Researcher: This site asks a binder to cover a greasy helix while also pairing with nearby charges of both signs. It belongs to a DUF3300 domain-containing protein from Chitinophagaceae.

The target sequence is: MKKLMTLLIAATVFTVTANAQVSVSINIGTQPVWGPTGYDHVDYYYLPDADVYYYVPEKVYIYQNGNTWRRSSSLPARYKNIDLYQAHKVVINNVDKPYLNHAQYQKQYASFKGKHDQTPIRDSKEEKYFENRKHPQHSQWVKDHPDQGKGNNGKGNNGKGNNGNGKGNGRH

The starting design, a 72-residue minibinder, is: SDFFFDFLFHFLLRLLIRAMKKQQQKQREKNKRYIKAMKKLGESKGLIRRAKAQFEAQDRLLEAAIKLAESQ

Backbone model:
């Protein structure tokens, strides 16, 4: 009885912890401001216009260099003409290394090339996106949440600007 | 019969413990990369704090389960 219960408890904890995801608010806060609104969780973006992947948790671009996939915090100059804000993003979740199956994604989403049909997080007025430091409303959000702001190296030089749009600070 | 089932139980438990420890180390490395990326891009202090707290709580739960299994 006790041995079986111990095995069940340990196996249950193992299964639950192995499948755990970061909270919605943490993932939303790490999504890039050029990413589309409306996704509570993103692992990868695939961008059909560029044939590029972006891994949100590590904030890296993944792109082909000849026969290999490269990972970098920035895109090479050959991608300088890609507008990340306008380019369509395909959200890919719960798939390990989706770029290893690129031919499938490229074929499946080819019709989205040139589509500018998504609202980027940068342009959203929903407060859940304001924790991201690159969001235009972030400085006002920090005034409303002083213990959530930038790290200690940002001391004393918080913007004093009056952000009139900060009045809608409802939680959600 | 009891000796056979006791051996089988401890064999399966040792396999589970090995799997749990392997998953724990893998998750710790993944969590470290997550936090590193947040710090590199200057994410808010509150966001980083909440992510660390969640990762630590999950690690403590798995560690407790490992210790429970090892006590058998």
């Amino acid at each position: 009885m006790k041995k079986l219960m111990t095995l069940l408890i340990a196996a249950t904890v193992f299964t639950v912890t192995a499948n755990a995801q970061v909270s919605v608010s943490i993932n939303i806060g790490t999504q890039p401001v050029w990413g589309p609104t409306g996704y509570d969780h993103v692992d990868y973006y695939y961008l059909p216009d560029a044939d590029v992947y972006y891994y949100v948790p590590e904030k890296v671009y993944i792109y082909q260099n000849g026969n290999t996939w490269r990972r970098s915090s920035s895109l090479p100059a050959r991608y300088k003409n890609i507008d990340l804000y306008q380019a369509h993003k395909v959200v890919i979740n719960n798939v390990d290394k989706p770029y290893l199956n690129h031919a499938q994604y490229q074929k499946q989403y080819a019709s989205f090339k040139g589509k500018h049909d998504q609202t980027p997080i940068r342009d959203s007025k929903e407060e859940k996106y304001f924790e991201n430091r690159k969001h235009p409303q972030h400085s006002q959000w920090v005034k409303d949440h002083p213990d959530q702001g930038k790290g200690n190296n940002g001391k004393g030089n918080n913007g004093k600007g009056n952000n009139g749009n900060g009045k809608g600070n409802g939680r959600h | 019969s009891d000796f056979f089932f006791d051996f089988l139980f401890h064999f399966l438990l040792r396999l589970l413990i090995r799997a749990m420890k392997k998953q724990q180390q893998k998750q710790r490395e993944k969590n470290k990369r997550y936090i590193k990326a947040m710090k590199k891009l200057g994410e808010s202090k509150g966001l980083i704090r909440r992510a660390k707290a969640q990762f630590e709580a999950q690690d403590r739960l798995l560690e407790a389960a490992i210790k429970l299994a090892e006590s058998q």

Modeller: The binder's two helices lie against nonpolar target residues such as Phe14, Val22 and Ile26. Its connecting loop and the flanking turns meet the target's Glu58, Lys59 and Glu131. All structures and binding effects here are computed, and none is measured.

Researcher: What does R50K do in the second helix?

Modeller: It is predicted to diminish binding sharply. The binder's Arg50 rests on target Ile26 and forms a salt bridge with Glu131. Lysine keeps the charge but offers fewer hydrogen bonds, which may matter in this setting. The candidate has no reliable placement, so its contacts are unknown.

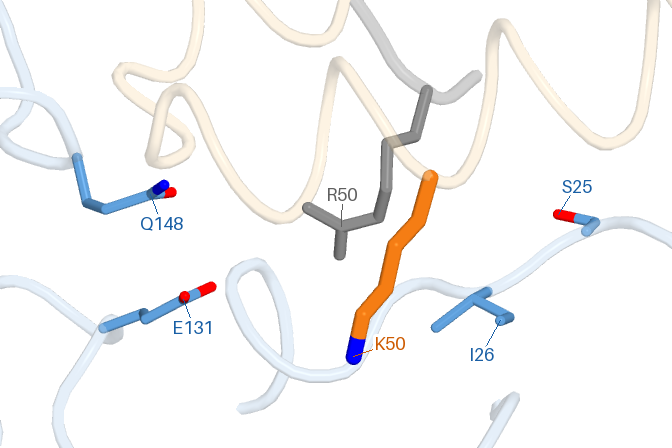
R50K near target Ile26 and Glu131, with the old side chain gray, the new one orange and target residues blue. Dashes in these pictures mark polar contacts in a single prediction; the text goes by what most predictions agree on, which may be fewer bonds.

Researcher: And L16I+S44Y+L47A?

Modeller: That scores far below the baseline, still the starting design. Originally, Leu16 covers target Ala10, Ala11 and Phe14, Ser44 hydrogen-bonds to Glu131, and Leu47 touches Ile26, Gly29 and Glu131. Added bulk in the loop or lost packing could be responsible, but no dependable pose emerges.

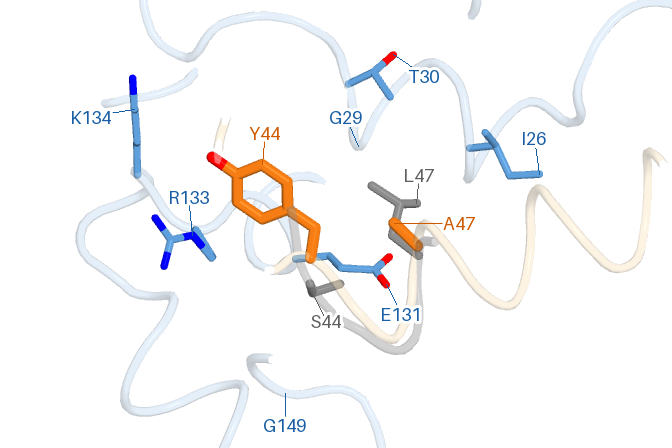
S44Y and L47A overlaid on the earlier pose, near target Ile26, Gly29 and Glu131.

Researcher: How about K40I, late in the first helix?

Modeller: Computed binding goes down steeply, and the binder's position becomes uncertain. Lys40 only grazes target Ser73, so the contacts don't explain this.

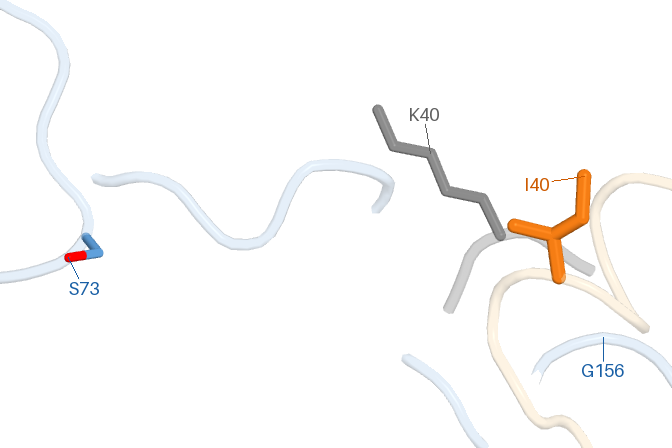
K40I near target Ser73 and Gly156.

Researcher: What about Q23R+R49E+L68M?

Modeller: It is a much poorer predicted binder, without a convincing pose. In the baseline, Gln23 lies on target Phe14 and Ala18, Arg49 brushes Asp147, and Leu68 meets Thr6 and Ile9. Putting a charge beside nonpolar residues might be costly, though no substitution is isolated.

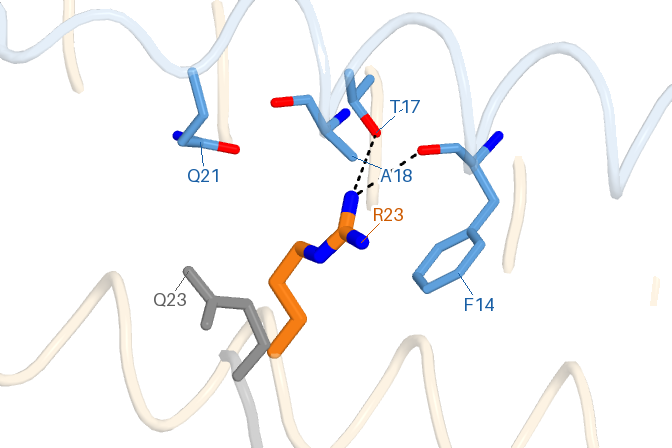
Q23R near target Phe14, Thr17 and Ala18.

Researcher: And L41N, just before the loop?

Modeller: It is predicted to boost binding and becomes the baseline. Both Leu41 and its replacement lie against target Lys59. A small amide plausibly suits those charged surroundings better than a hydrocarbon does.

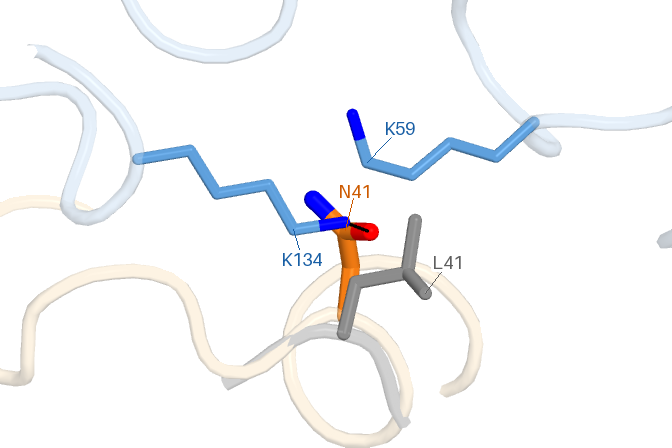
L41N beside target Lys59 and Lys134.

Researcher: How does N41K+A51L+L61Y compare?

Modeller: By the score it is far inferior, and its placement is unresolved. Lysine replaces the asparagine beside target Lys59, which could cause repulsion. The larger side chains might also crowd Ala51's contact with target Ile26, or Leu61's with Val13 and Thr17.

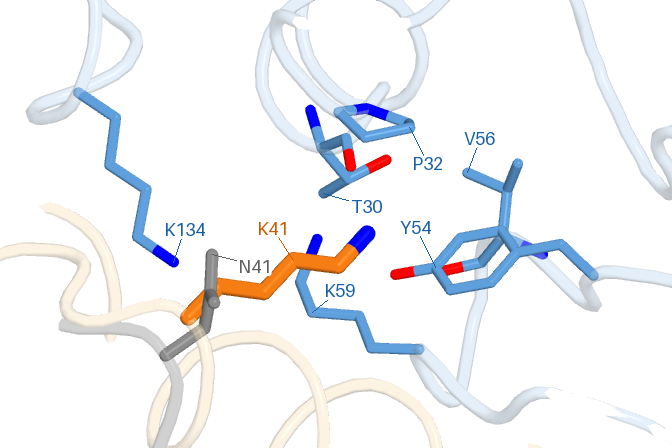
N41K overlaid on the earlier pose, near target Lys59 and Lys134.

Researcher: What happens with N41Y+E43Y?

Modeller: Computed binding drops a long way. Tyr41 still touches target Lys59. Tyr43 spreads over Gly29, Thr30, Lys59 and Asn132 and hydrogen-bonds to Thr30's backbone, but Glu43's salt bridge to Lys59 is gone. The wider contact apparently cannot replace that charge pair, although Tyr41 may share the blame.

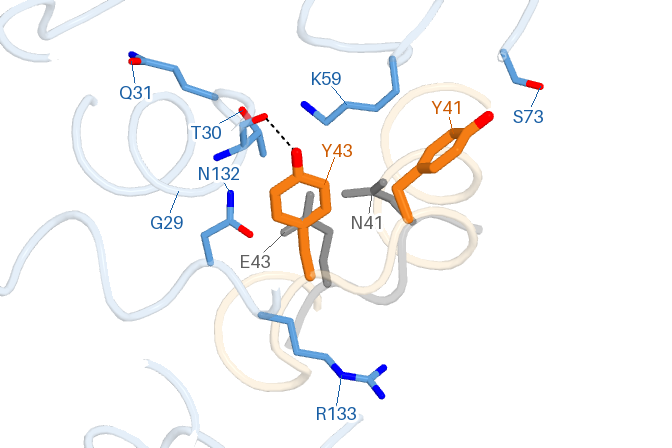
E43Y and N41Y near target Gly29, Thr30, Lys59 and Asn132.

Researcher: And G46S+R50K+K52E, in the second helix?

Modeller: This scores above the baseline, and all three substitutions carry forward. Where Gly46 barely reaches the target, Ser46 hydrogen-bonds to Glu131, while the binder's Ser44 loses its bond there. Lys50 keeps the Glu131 salt bridge and packs against Ile26, giving up arginine's hydrogen bond to Gln148. Position 52 has no lasting contact either way, and the binder's Gln58 now meets target Thr17. Since R50K alone fares badly in the starting design, its effect seems to depend on the surrounding sequence.

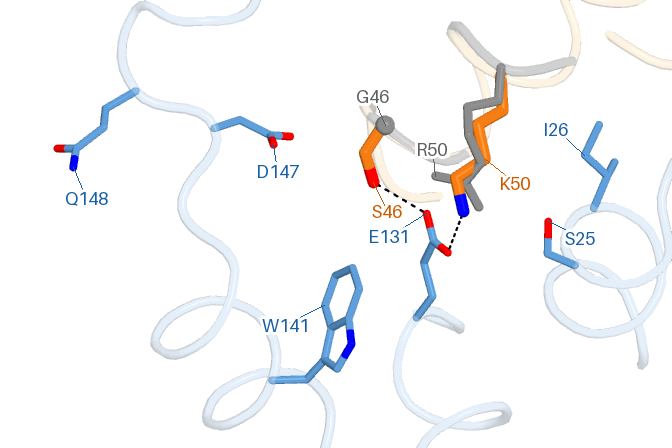
R50K and G46S near target Ile26, Glu131 and Gln148.

Researcher: What does E43K do in the loop?

Modeller: It is predicted to diminish binding greatly, leaving no trustworthy pose. Glu43 pairs with target Lys59, so reversing the charge probably turns attraction into repulsion.

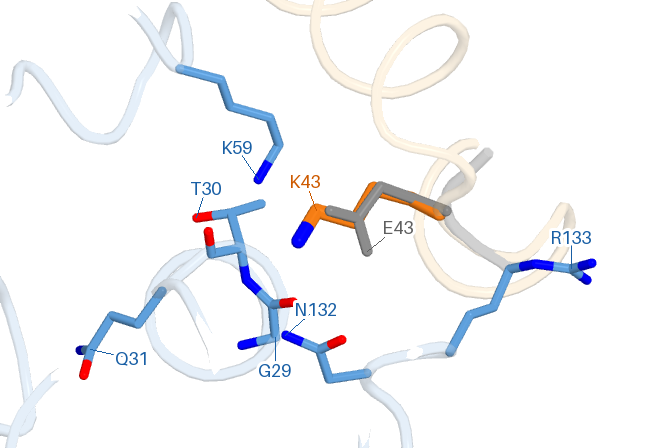
E43K overlaid on the earlier pose, near target Thr30 and Lys59.

Researcher: How does A37L fare?

Modeller: It scores below the baseline. Leucine touches target Glu58 as alanine does, but the binder's Arg33 loses its salt bridge to that residue, and Tyr34 leaves target Ile26. The extra bulk may displace these neighbors, and new contacts with the target's Thr30 and Glu131 do not appear to compensate.

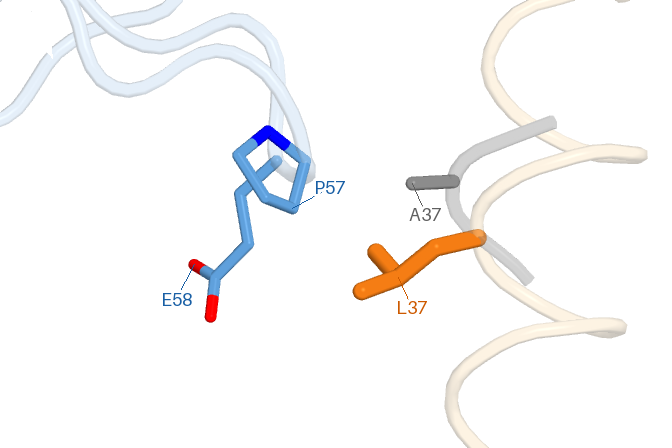
A37L beside target Pro57 and Glu58.

Researcher: And N41F+S46G?

Modeller: The candidate is a far poorer predicted binder, with no settled placement. In the baseline, Asn41 touches target Lys59 and hydrogen-bonds to Lys134, while Ser46 bonds to Glu131. Neither phenylalanine nor glycine can make those side-chain bonds, so either loss could matter.

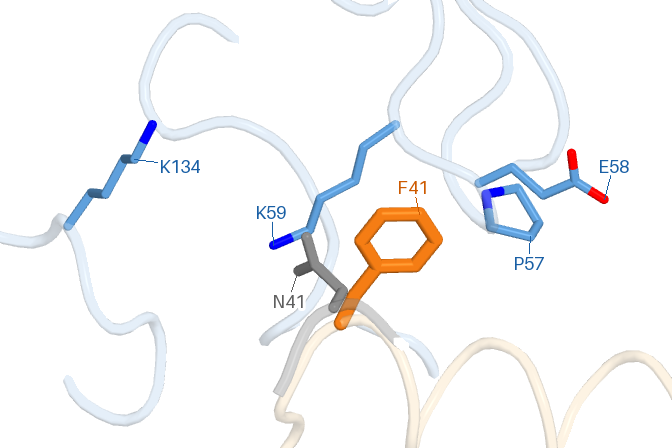
N41F near target Lys59 and Lys134.

Researcher: What about L13G+Q72T?

Modeller: Computed binding goes up, making this the baseline. Gly13 gives up most of leucine's contact with target Leu7, while Thr72 keeps glutamine's partners, Lys3, Thr6 and Leu7. The binder's Phe9 gains target Leu4 and its Leu16 gains Leu7, though Gln58 loses its packing against Thr17. Smaller side chains may let the helices settle differently, but neither substitution can be credited alone.

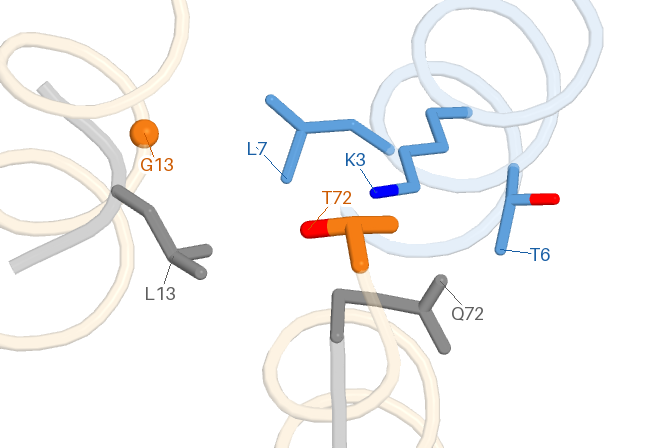
Q72T and L13G near target Lys3, Thr6 and Leu7.

Researcher: And E56D, midway along the second helix?

Modeller: Predicted binding is essentially unchanged, and the baseline keeps Glu56. Neither acid makes a persistent target contact, so shortening the side chain presumably matters little.

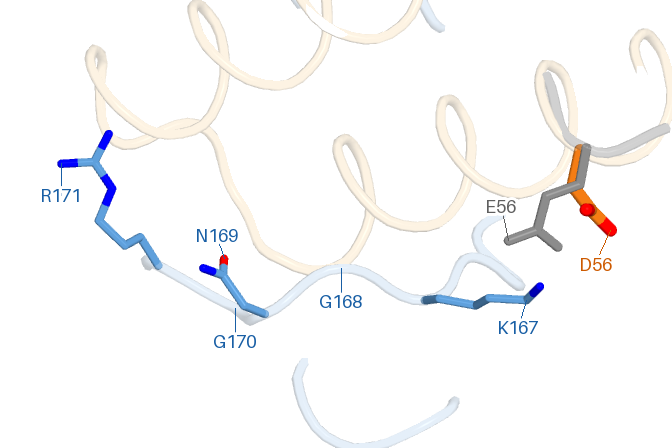
E56D with target residues Lys167 through Arg171.

Researcher: How does R33N+L62V do?

Modeller: It is markedly inferior by the score. Asn33 still touches target Glu58 but cannot form arginine's salt bridge. Val62 keeps leucine's contacts with Phe14, Thr17 and Ala18, yet the binder's Gln24 leaves Phe14 and Gln58 loses a hydrogen bond to Thr17's backbone. The missing charge and looser packing are both plausible causes.

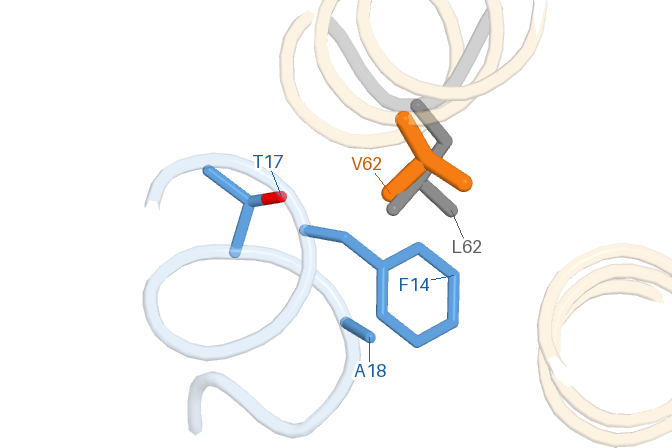
L62V near target Phe14, Thr17 and Ala18.

Researcher: What about E43Q?

Modeller: It scores far below the baseline and cannot be placed with confidence. Glutamine has nearly the shape of Glu43 but no charge to pair with target Lys59. Together with the lysine and tyrosine results, this suggests that the negative charge itself matters.

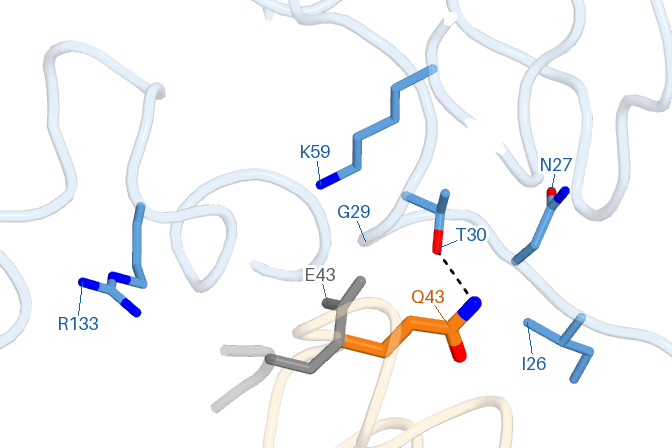
E43Q near target Thr30, Lys59 and Arg133.

Researcher: And F9N+L47A?

Modeller: That is predicted to diminish binding severely, with no clear pose. Phe9 covers target Lys3, Leu4 and Leu7. Leu47 touches Gly29 and Glu131 and makes a backbone hydrogen bond to the latter. Both substitutions remove nonpolar surface, probably weakening the packing, but L47A never appears alone, so its share is unknown.

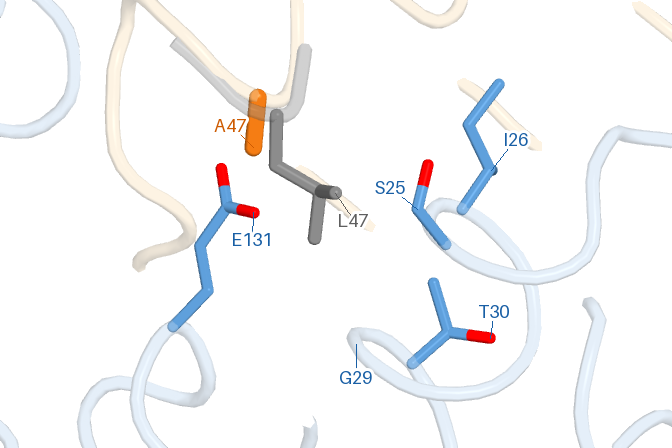
L47A overlaid on the earlier pose, near target Ile26, Gly29 and Glu131.

Researcher: Which design is best overall?

Modeller: The one carrying L13G+L41N+G46S+R50K+K52E+Q72T, which scores far above the start and has a confidently predicted interface.

Its sequence is: SDFFFDFLFHFLGRLLIRAMKKQQQKQREKNKRYIKAMKKNGESKSLIRKAEAQFEAQDRLLEAAIKLAEST

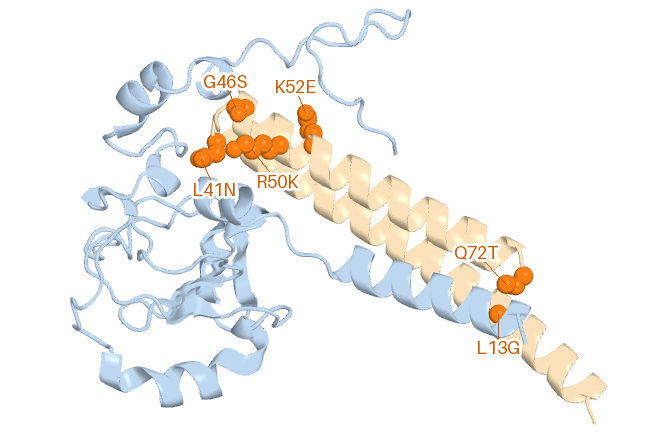
The final complex, with the target pale blue, the binder pale orange and side chains that differ from the start as orange spheres.

Researcher: So what does this target want from a binder?

Modeller: The predictions most clearly favor an acid at binder position 43, facing target Lys59. They also favor Arg33 opposite Glu58, with a small residue at 37 leaving it room. A positive side chain at 50 pairs with Glu131, although the choice of lysine or arginine depends on context. Small polar residues suit 41 and, less certainly, 46, where serine ends up bonding to the backbone of target Gln148.

Nonpolar side chains carry much of the rest, though their individual contributions are not isolated. Phe9 and Leu16 cover target Leu7, and Met20, Leu62 and Ile66 surround Phe14. Tyr34 spans Val22 and Ile26, while Leu47 sits on Gly29.

The predictions argue against neutralizing or reversing Glu43, enlarging Ala37 or putting isoleucine at 40. More tentatively, they disfavor aromatic or positive residues at 41 and shrinking Phe9 or Leu47.